Target, an Enterobacterales tail fiber assembly protein: MFYYSKTTNAFYLADSKANYIAAGTWPDDAVDVSIDVFNEFSANPPESKMREPGRDGMPSWGDIPPLSMDELISIASDQKSRLLIIADRTINTLKDAVELDMATDEEAAMHTAWRKYRVLLSRVDVTKAPDIKWPKEPV

Starting antibody Fv, numbered sequentially along each chain: VH: QVQLQESGPGLVEPSGTLSLTCAVSGGFLYYLLAWTWVRQTPGTGLEWIGEIDHRGNTNYNPSLKSRVTISVDKSKNQFSLKLSSVIAADTAAYYCARAVIILGYFDYWGQGTLVTVSS VL: DIQMTQSPSSLSASVGDRVSITCRASQNIDIDLNWYQQKPGKAPKLLINAASILYSGVPSRVSGSGSGTDFTLTISSLQSEDFATYYCQQFYSSSPTFGQGTKVEIK

Predicted complex (target, then binder):
Amino acid sequence: MFYYSKTTNAFYLADSKANYIAAGTWPDDAVDVSIDVFNEFSANPPESKMREPGRDGMPSWGDIPPLSMDELISIASDQKSRLLIIADRTINTLKDAVELDMATDEEAAMHTAWRKYRVLLSRVDVTKAPDIKWPKEPV
Amino acid sequence: QVQLQESGPGLVEPSGTLSLTCAVSGGFLYYLLAWTWVRQTPGTGLEWIGEIDHRGNTNYNPSLKSRVTISVDKSKNQFSLKLSSVIAADTAAYYCARAVIILGYFDYWGQGTLVTVSS
Amino acid sequence: DIQMTQSPSSLSASVGDRVSITCRASQNIDIDLNWYQQKPGKAPKLLINAASILYSGVPSRVSGSGSGTDFTLTISSLQSEDFATYYCQQFYSSSPTFGQGTKVEIK
Repeated sequence: MFYYSKTTNAFYLADSKANYIAAGTWPDDAVDVSIDVFNEFSANPPESKMREPGRDGMPSWGDIPPLSMDELISIASDQKSRLLIIADRTINTLKDAVELDMATDEEAAMHTAWRKYRVLLSRVDVTKAPDIKWPKEPV
Repeated sequence: QVQLQESGPGLVEPSGTLSLTCAVSGGFLYYLLAWTWVRQTPGTGLEWIGEIDHRGNTNYNPSLKSRVTISVDKSKNQFSLKLSSVIAADTAAYYCARAVIILGYFDYWGQGTLVTVSS
Repeated sequence: DIQMTQSPSSLSASVGDRVSITCRASQNIDIDLNWYQQKPGKAPKLLINAASILYSGVPSRVSGSGSGTDFTLTISSLQSEDFATYYCQQFYSSSPTFGQGTKVEIK
């Protein structure tokens, strides 16, 4: 016997119900479904389709939605923020040596390279996602 | 919006092969994304199993690497986990998840499915 | 492997309390640490990326801080929906690892 939950969009085996309850993962809205429904909608989807709840609360095939521009911009925005934090930290670890005239030639060159990188990074326009030219991290 | 759906047998005999499939709604093979298996037990907590990227490159947890195969069927928007030679310690809730590679996080998860290794 | 150790293992608090959870990495991971919330019967939910970046839709009472080996998740005014288990996860290495979890219980 099989169950379907529209909120999880997943199938559950009756034989495994006790295990799910013990783990606290049994969905509150699980409903009985036939073996024919389970076989059809747990199998590989038709091309370009994905299982989704139908309006009757039973499984159906729906179109695969595209990756949204808002998601692409959000990912790019978070990456820019992370890279700026790393750049700030890297620059700060080199800053004292440079300011105290204690930097090796390698440290001074790296400090300059990271400051240039931070300038370029600050100019990145995340609204151009996914077509963003990220500046290259200094080696 | 993205949804992930695990499927596969909930019971596996010792020394057998655990086999799970994850169906993905939304954008699938994309260079920013990887497709991941994570498991959870009371004893080990959350444990990353491995991932597969848009080019088919895999990366596996070193402690499981000899027994793990992750594969993708791009025509079906699905990826799968096979874990061979299972033992009782492999009893866990198994999740599939989407990883955003450059930010290192898992933003969409399946609901998880319990797999029990029992004789 | 980079080992992630959380403290405390559990805590009890009342609605309105400020709570803090710590995560310690076995080596320097810069800022490459994420925080997740997990409620019973559900998959983990991302809260914080890269130590301090709030994920979309997460309430502003949740915040993260730290770098290197020591990281903190803070909930400034605990609400009833914050009762959950919290996990840290590093992504500094190509093999992500999770902390063992911190259970936040309502007193």

The site is a helical surface of the target and its neighboring loops. The heavy chain covers target L67, L72, I75, D78 and Q79, and heavy R98 pairs with target E71. The light chain lies against target R82, I85, I86 and R89, offering acidic side chains to the arginines. All structures and binding effects here are computed; none comes from an experiment. Each mutant is compared with the template, the best design up to that point.

Heavy G27D, L32V and Y105W together are predicted to be very damaging. The original residues only graze the target, at L67, L72, and I75 and D78 respectively. The mutant cannot be placed reliably, so we cannot tell whether the added charge, the shorter side chain or the larger ring is responsible.

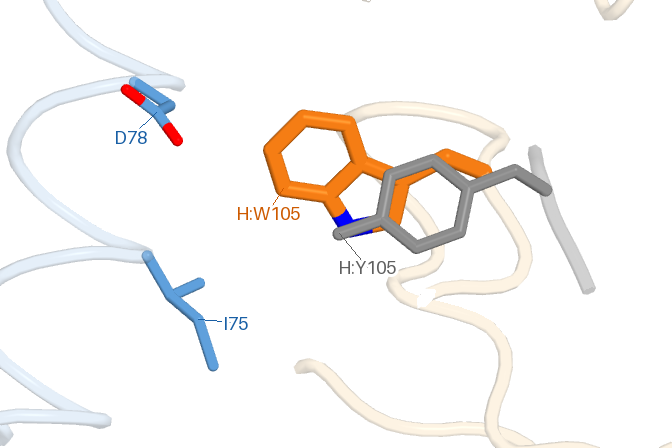
Heavy Y105W beside target I75 and D78, with the old side chain gray, the new one orange and target residues blue. These views use one predicted model apiece and draw its polar contacts as dashes; the text follows the consensus of the predictions, so the two can differ.

Heavy L103M with light F91G brings a large predicted loss. Heavy L103, in CDR-H3, rests against target I75, D78, Q79 and R82, while light F91, in CDR-L3, also meets R82. Methionine is more flexible than leucine, and glycine removes the ring altogether. Either might loosen this packing, and no dependable pose emerges.

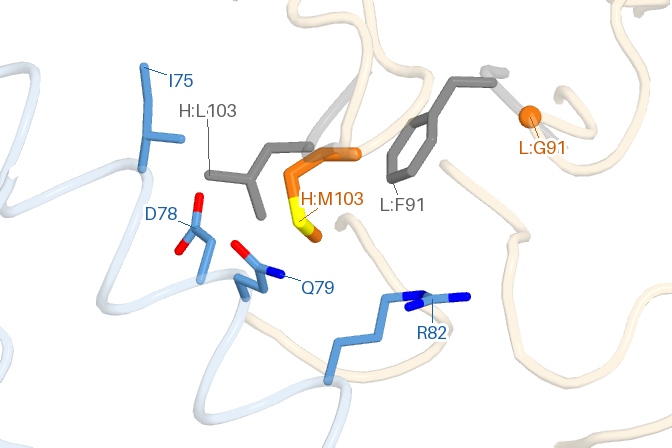
Heavy L103M and light F91G with target I75, D78, Q79 and R82.

The mutant carrying heavy G26F, heavy I102L and light D32W scores far below the template. Heavy G26 skims target I64 and P65, heavy I102 touches Q79 and hydrogen-bonds through its backbone to R82, and light D32 forms a salt bridge with R82. Tryptophan cannot supply that charge, a plausible cause, though the edits are not separated and the mutant's placement is uncertain.

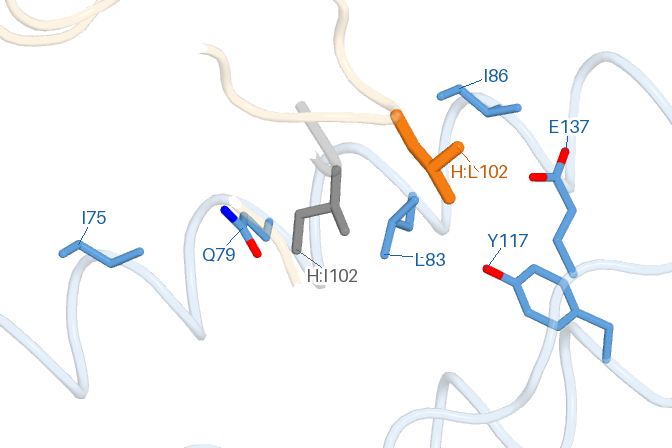
Heavy I102L among target I75, Q79, L83, I86, Y117 and E137.

Heavy Y31K, in CDR-H1, is predicted to be highly advantageous and gives a new template. The tyrosine only brushes target P130, and the lysine finds no consistent partner. The antibody shifts on the target, but these contacts do not explain the gain.

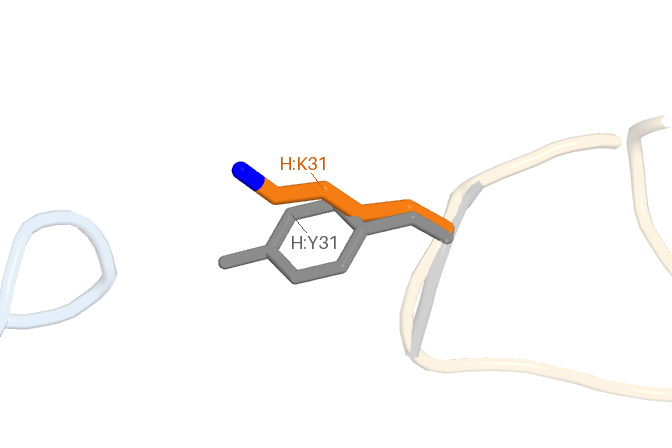
Heavy Y31K, with the old binder laid onto the new pose and no target residue near enough to draw.

With heavy R98N and light D30H, the antibody is expected to be a much weaker binder. In the new template, heavy R98 only just reaches target L67 and E71, while light D30 keeps its salt bridge to R89. Both edits remove a charge that complements the nearby surface, which may be why the model finds no convincing pose.

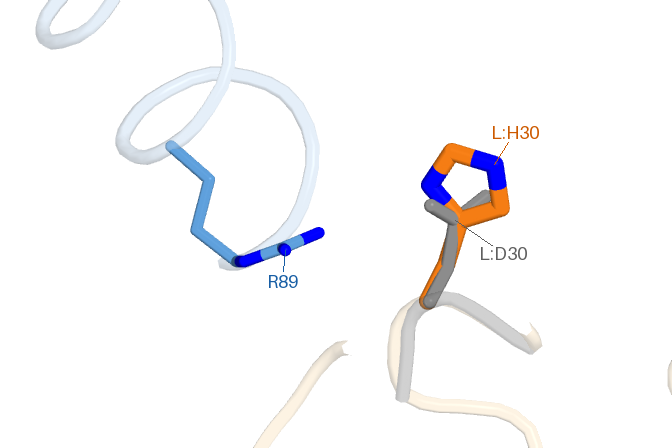
Light D30H near target R89, laid onto the template's pose.

Heavy L103W alone is predicted to be very harmful. The leucine fits against target I75, D78 and Q79, whereas the tryptophan mutant has no trustworthy placement. Because this edit stands alone, it shows that the position is sensitive. A rigid double ring probably needs more room than the helix face allows.

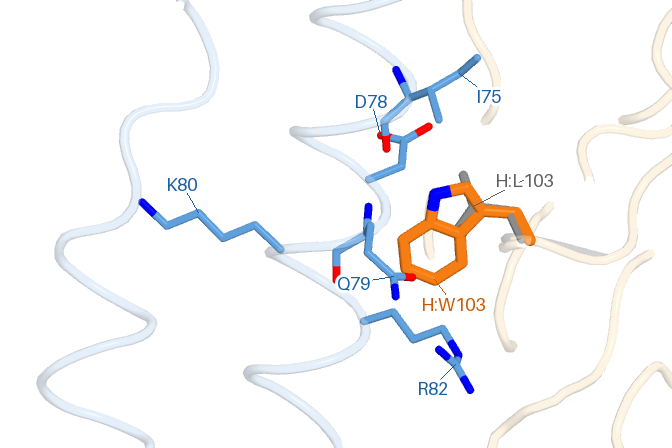
Heavy L103W laid onto the template's pose, with target I75, D78, Q79, K80 and R82.

Heavy Y108N is predicted to be harmless but no improvement, so the template stays. The CDR-H3 tyrosine has only marginal contact with target E71, and asparagine makes no lasting contact. As the pose moves, heavy K31 gains a salt bridge to target D131 and light I53 loses its packing on R82, changes that may offset each other.

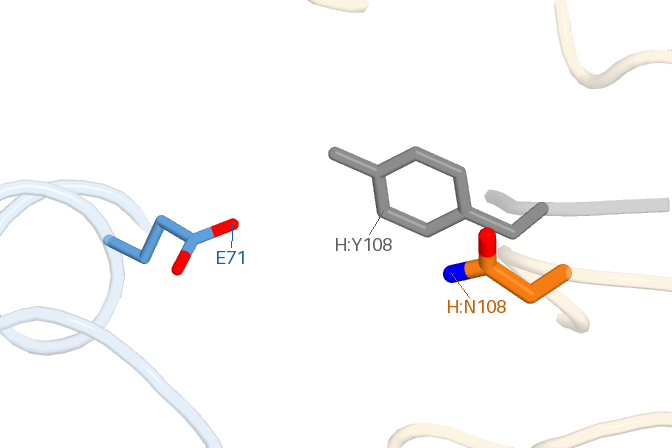
Heavy Y108N beside target E71.

Light I31P, in CDR-L1, scores about level with the template and is not kept. Isoleucine covers target R82, I85 and I86; proline retains the two isoleucines, so a smaller nonpolar residue appears sufficient. In the shifted pose, target R89 gains packing from light D30 and a hydrogen bond from the backbone of light G66, but loses packing from light S67.

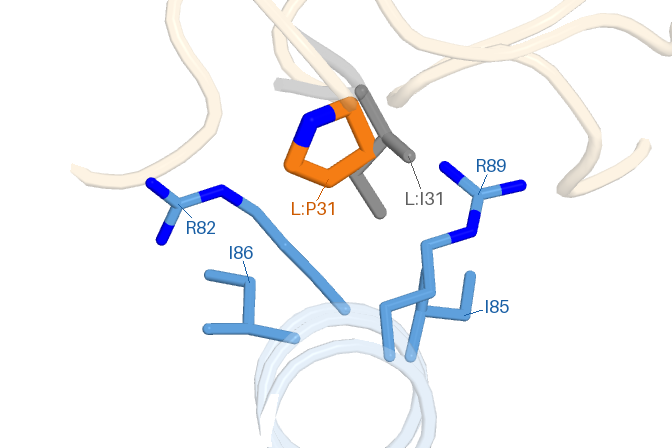
Light I31P with target R82, I85, I86 and R89.

Heavy Y30W plus light D30E gives a predicted loss. Tryptophan extends the tyrosine's contact with target L67 to L72 and P130. However, glutamate fails to keep the aspartate's salt bridge to R89, and light S67 stops packing there as the pose shifts. The acid's length may matter as well as its charge, although the tryptophan could share the blame.

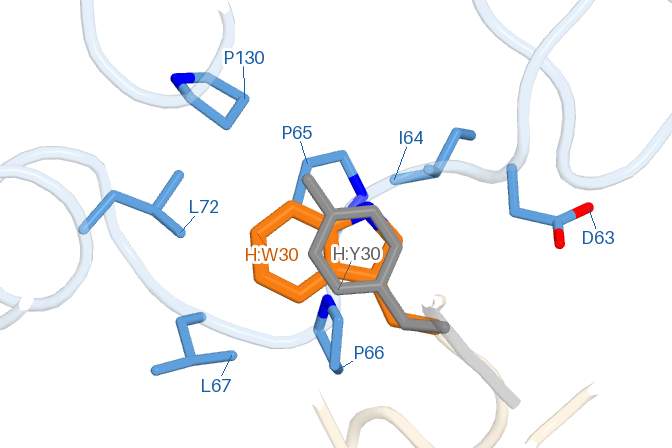
Heavy Y30W near target P65, P66, L67, L72 and P130.

Combining heavy L32I, L103S and Y105H is predicted to be severely damaging, and the pose becomes unreliable. Heavy L32 and Y105 sit at the fringes of target L72 and I75, but L103 is seated on I75, D78 and Q79. Small, polar serine would leave much of that surface uncovered, making it the likeliest suspect.

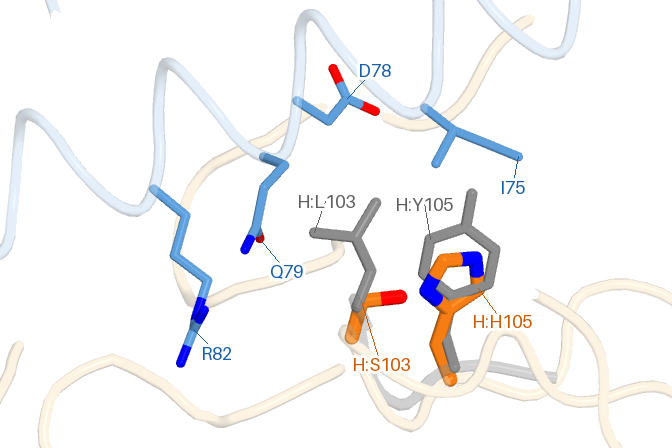
Heavy L103S and Y105H laid onto the template's pose, with target I75, D78, Q79 and R82.

Heavy Y30L with light I53F and F91E falls far below the template in the predictions. Heavy Y30 lies on target L67, light I53 on D78, S81 and R82, and light F91 on R82. Glutamate might seem a good partner for that arginine, but it sacrifices the ring and adds an acid where light D32 already offers one. Without a settled pose, no single edit can be blamed.

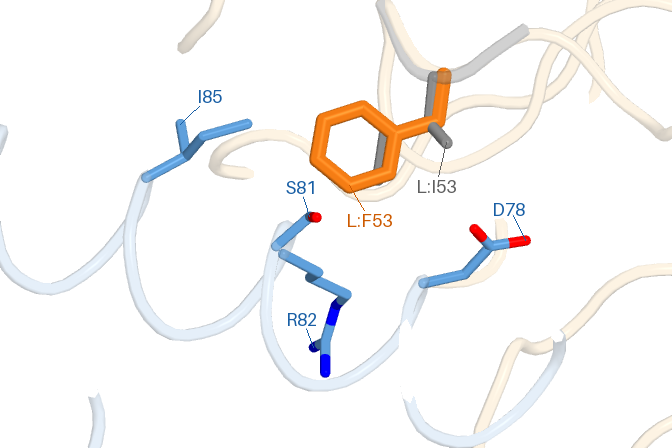
Light I53F laid onto the template's pose, with target D78, S81, R82 and I85.

Heavy Y30H and Y105R together are predicted to be helpful, and both enter the template. Histidine preserves the contact with target L67. Arginine turns a glancing contact with I75 into a salt bridge with D78, and heavy K31 now pairs with target D131. Matching these target acids is a reasonable explanation, though neither edit is tested alone.

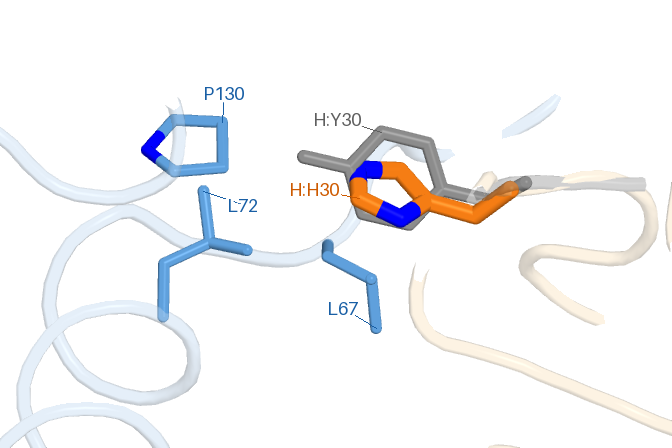
Heavy Y30H near target L67, L72 and P130, with the old binder laid onto the new pose.

Heavy L32I and I102R with light I53L yield a predicted gain, and all are carried forward. Heavy residue 32 goes from skirting target L72 and P130 to sitting against L67 and I75, nonpolar partners that suit isoleucine. Heavy R102 keeps Q79 but gives up I75, light L53 keeps D78 and trades R82 for S81, and heavy H30 reaches P130. The gain belongs to the combination, but it suggests L32I was not the main problem when it accompanied L103S.

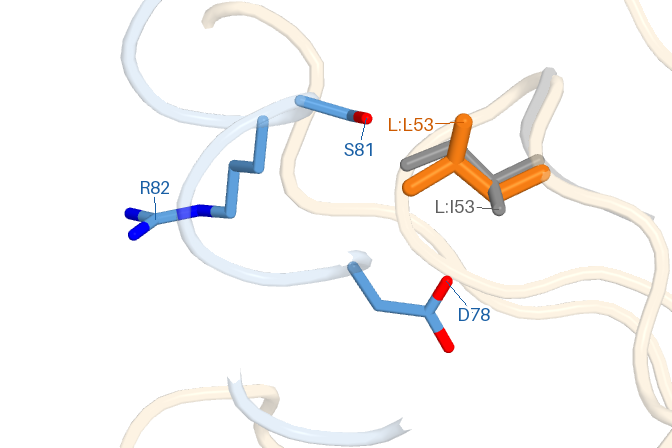
Light I53L with target D78, S81 and R82.

Heavy K31E with light I31P and A50Q is expected to make a far weaker binder. Glutamate loses the lysine's salt bridge to target D131 and most of its contact with P130. Proline again keeps I85 and I86 but not R82, while glutamine retains alanine's contact with R82 and adds a hydrogen bond to the D78 backbone. The pose shifts, separating heavy H30 from target P66, light L53 from S81, and light S67 from its hydrogen bond to R89. Since I31P was tolerated earlier, suspicion falls on the charge reversal or the bulkier glutamine.

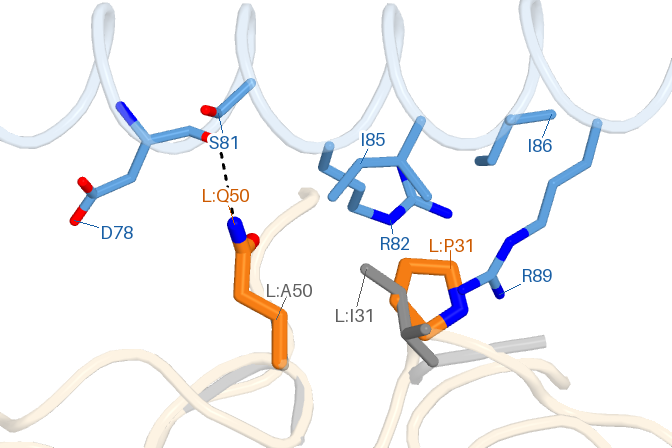
Light I31P and A50Q near target D78, S81, R82, I85, I86 and R89, with the old binder laid onto the new pose.

Heavy G27S makes no appreciable predicted difference and is not adopted. Glycine hardly touches target P65 and P66, while serine hydrogen-bonds to the P66 backbone. At the edge of the site, such a bond may do little more than replace one to water.

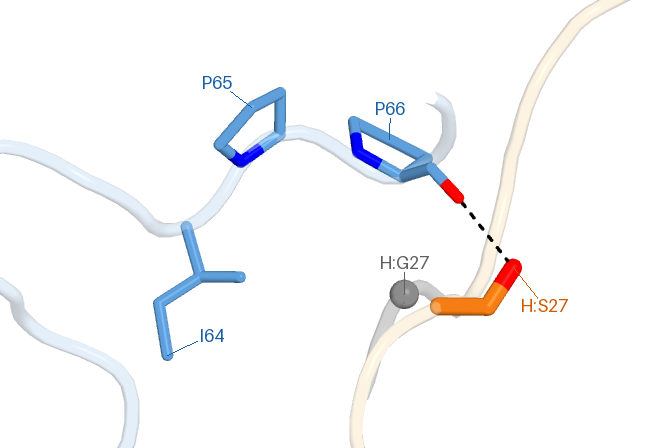
Heavy G27S beside target I64, P65 and P66.

The best design carries heavy Y30H, Y31K, L32I, I102R and Y105R with light I53L. It scores far above the start, and its interface is modelled with confidence.

Final sequence: VH: QVQLQESGPGLVEPSGTLSLTCAVSGGFLHKILAWTWVRQTPGTGLEWIGEIDHRGNTNYNPSLKSRVTISVDKSKNQFSLKLSSVIAADTAAYYCARAVIRLGRFDYWGQGTLVTVSS VL: DIQMTQSPSSLSASVGDRVSITCRASQNIDIDLNWYQQKPGKAPKLLINAASLLYSGVPSRVSGSGSGTDFTLTISSLQSEDFATYYCQQFYSSSPTFGQGTKVEIK

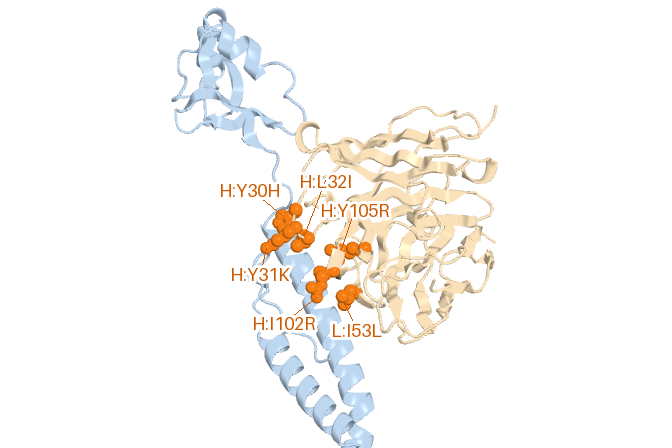
The final complex, target pale blue and binder pale orange, with side chains that differ from the start as orange spheres.

The predictions favor a binder that combines close nonpolar packing with matching charges. Medium aliphatic side chains at heavy 32, 100 and 103 cover target I75, with leucine preferred at 103, and heavy H30 and L33 help cover L67. Basic residues at heavy 31, 98 and 105 meet target D131, E71 and D78. Aspartates at light 30 and 32 meet R89 and R82, with light F91 and A50 also against R82, and nonpolar light 31 against I85 and I86.

The predictions argue most directly against tryptophan at heavy 103. Less certainly, because the edits came in groups, they disfavor other replacements there, an acid at heavy 31, and giving up the light-chain aspartates or F91. Extra contacts alone do not ensure a predicted gain.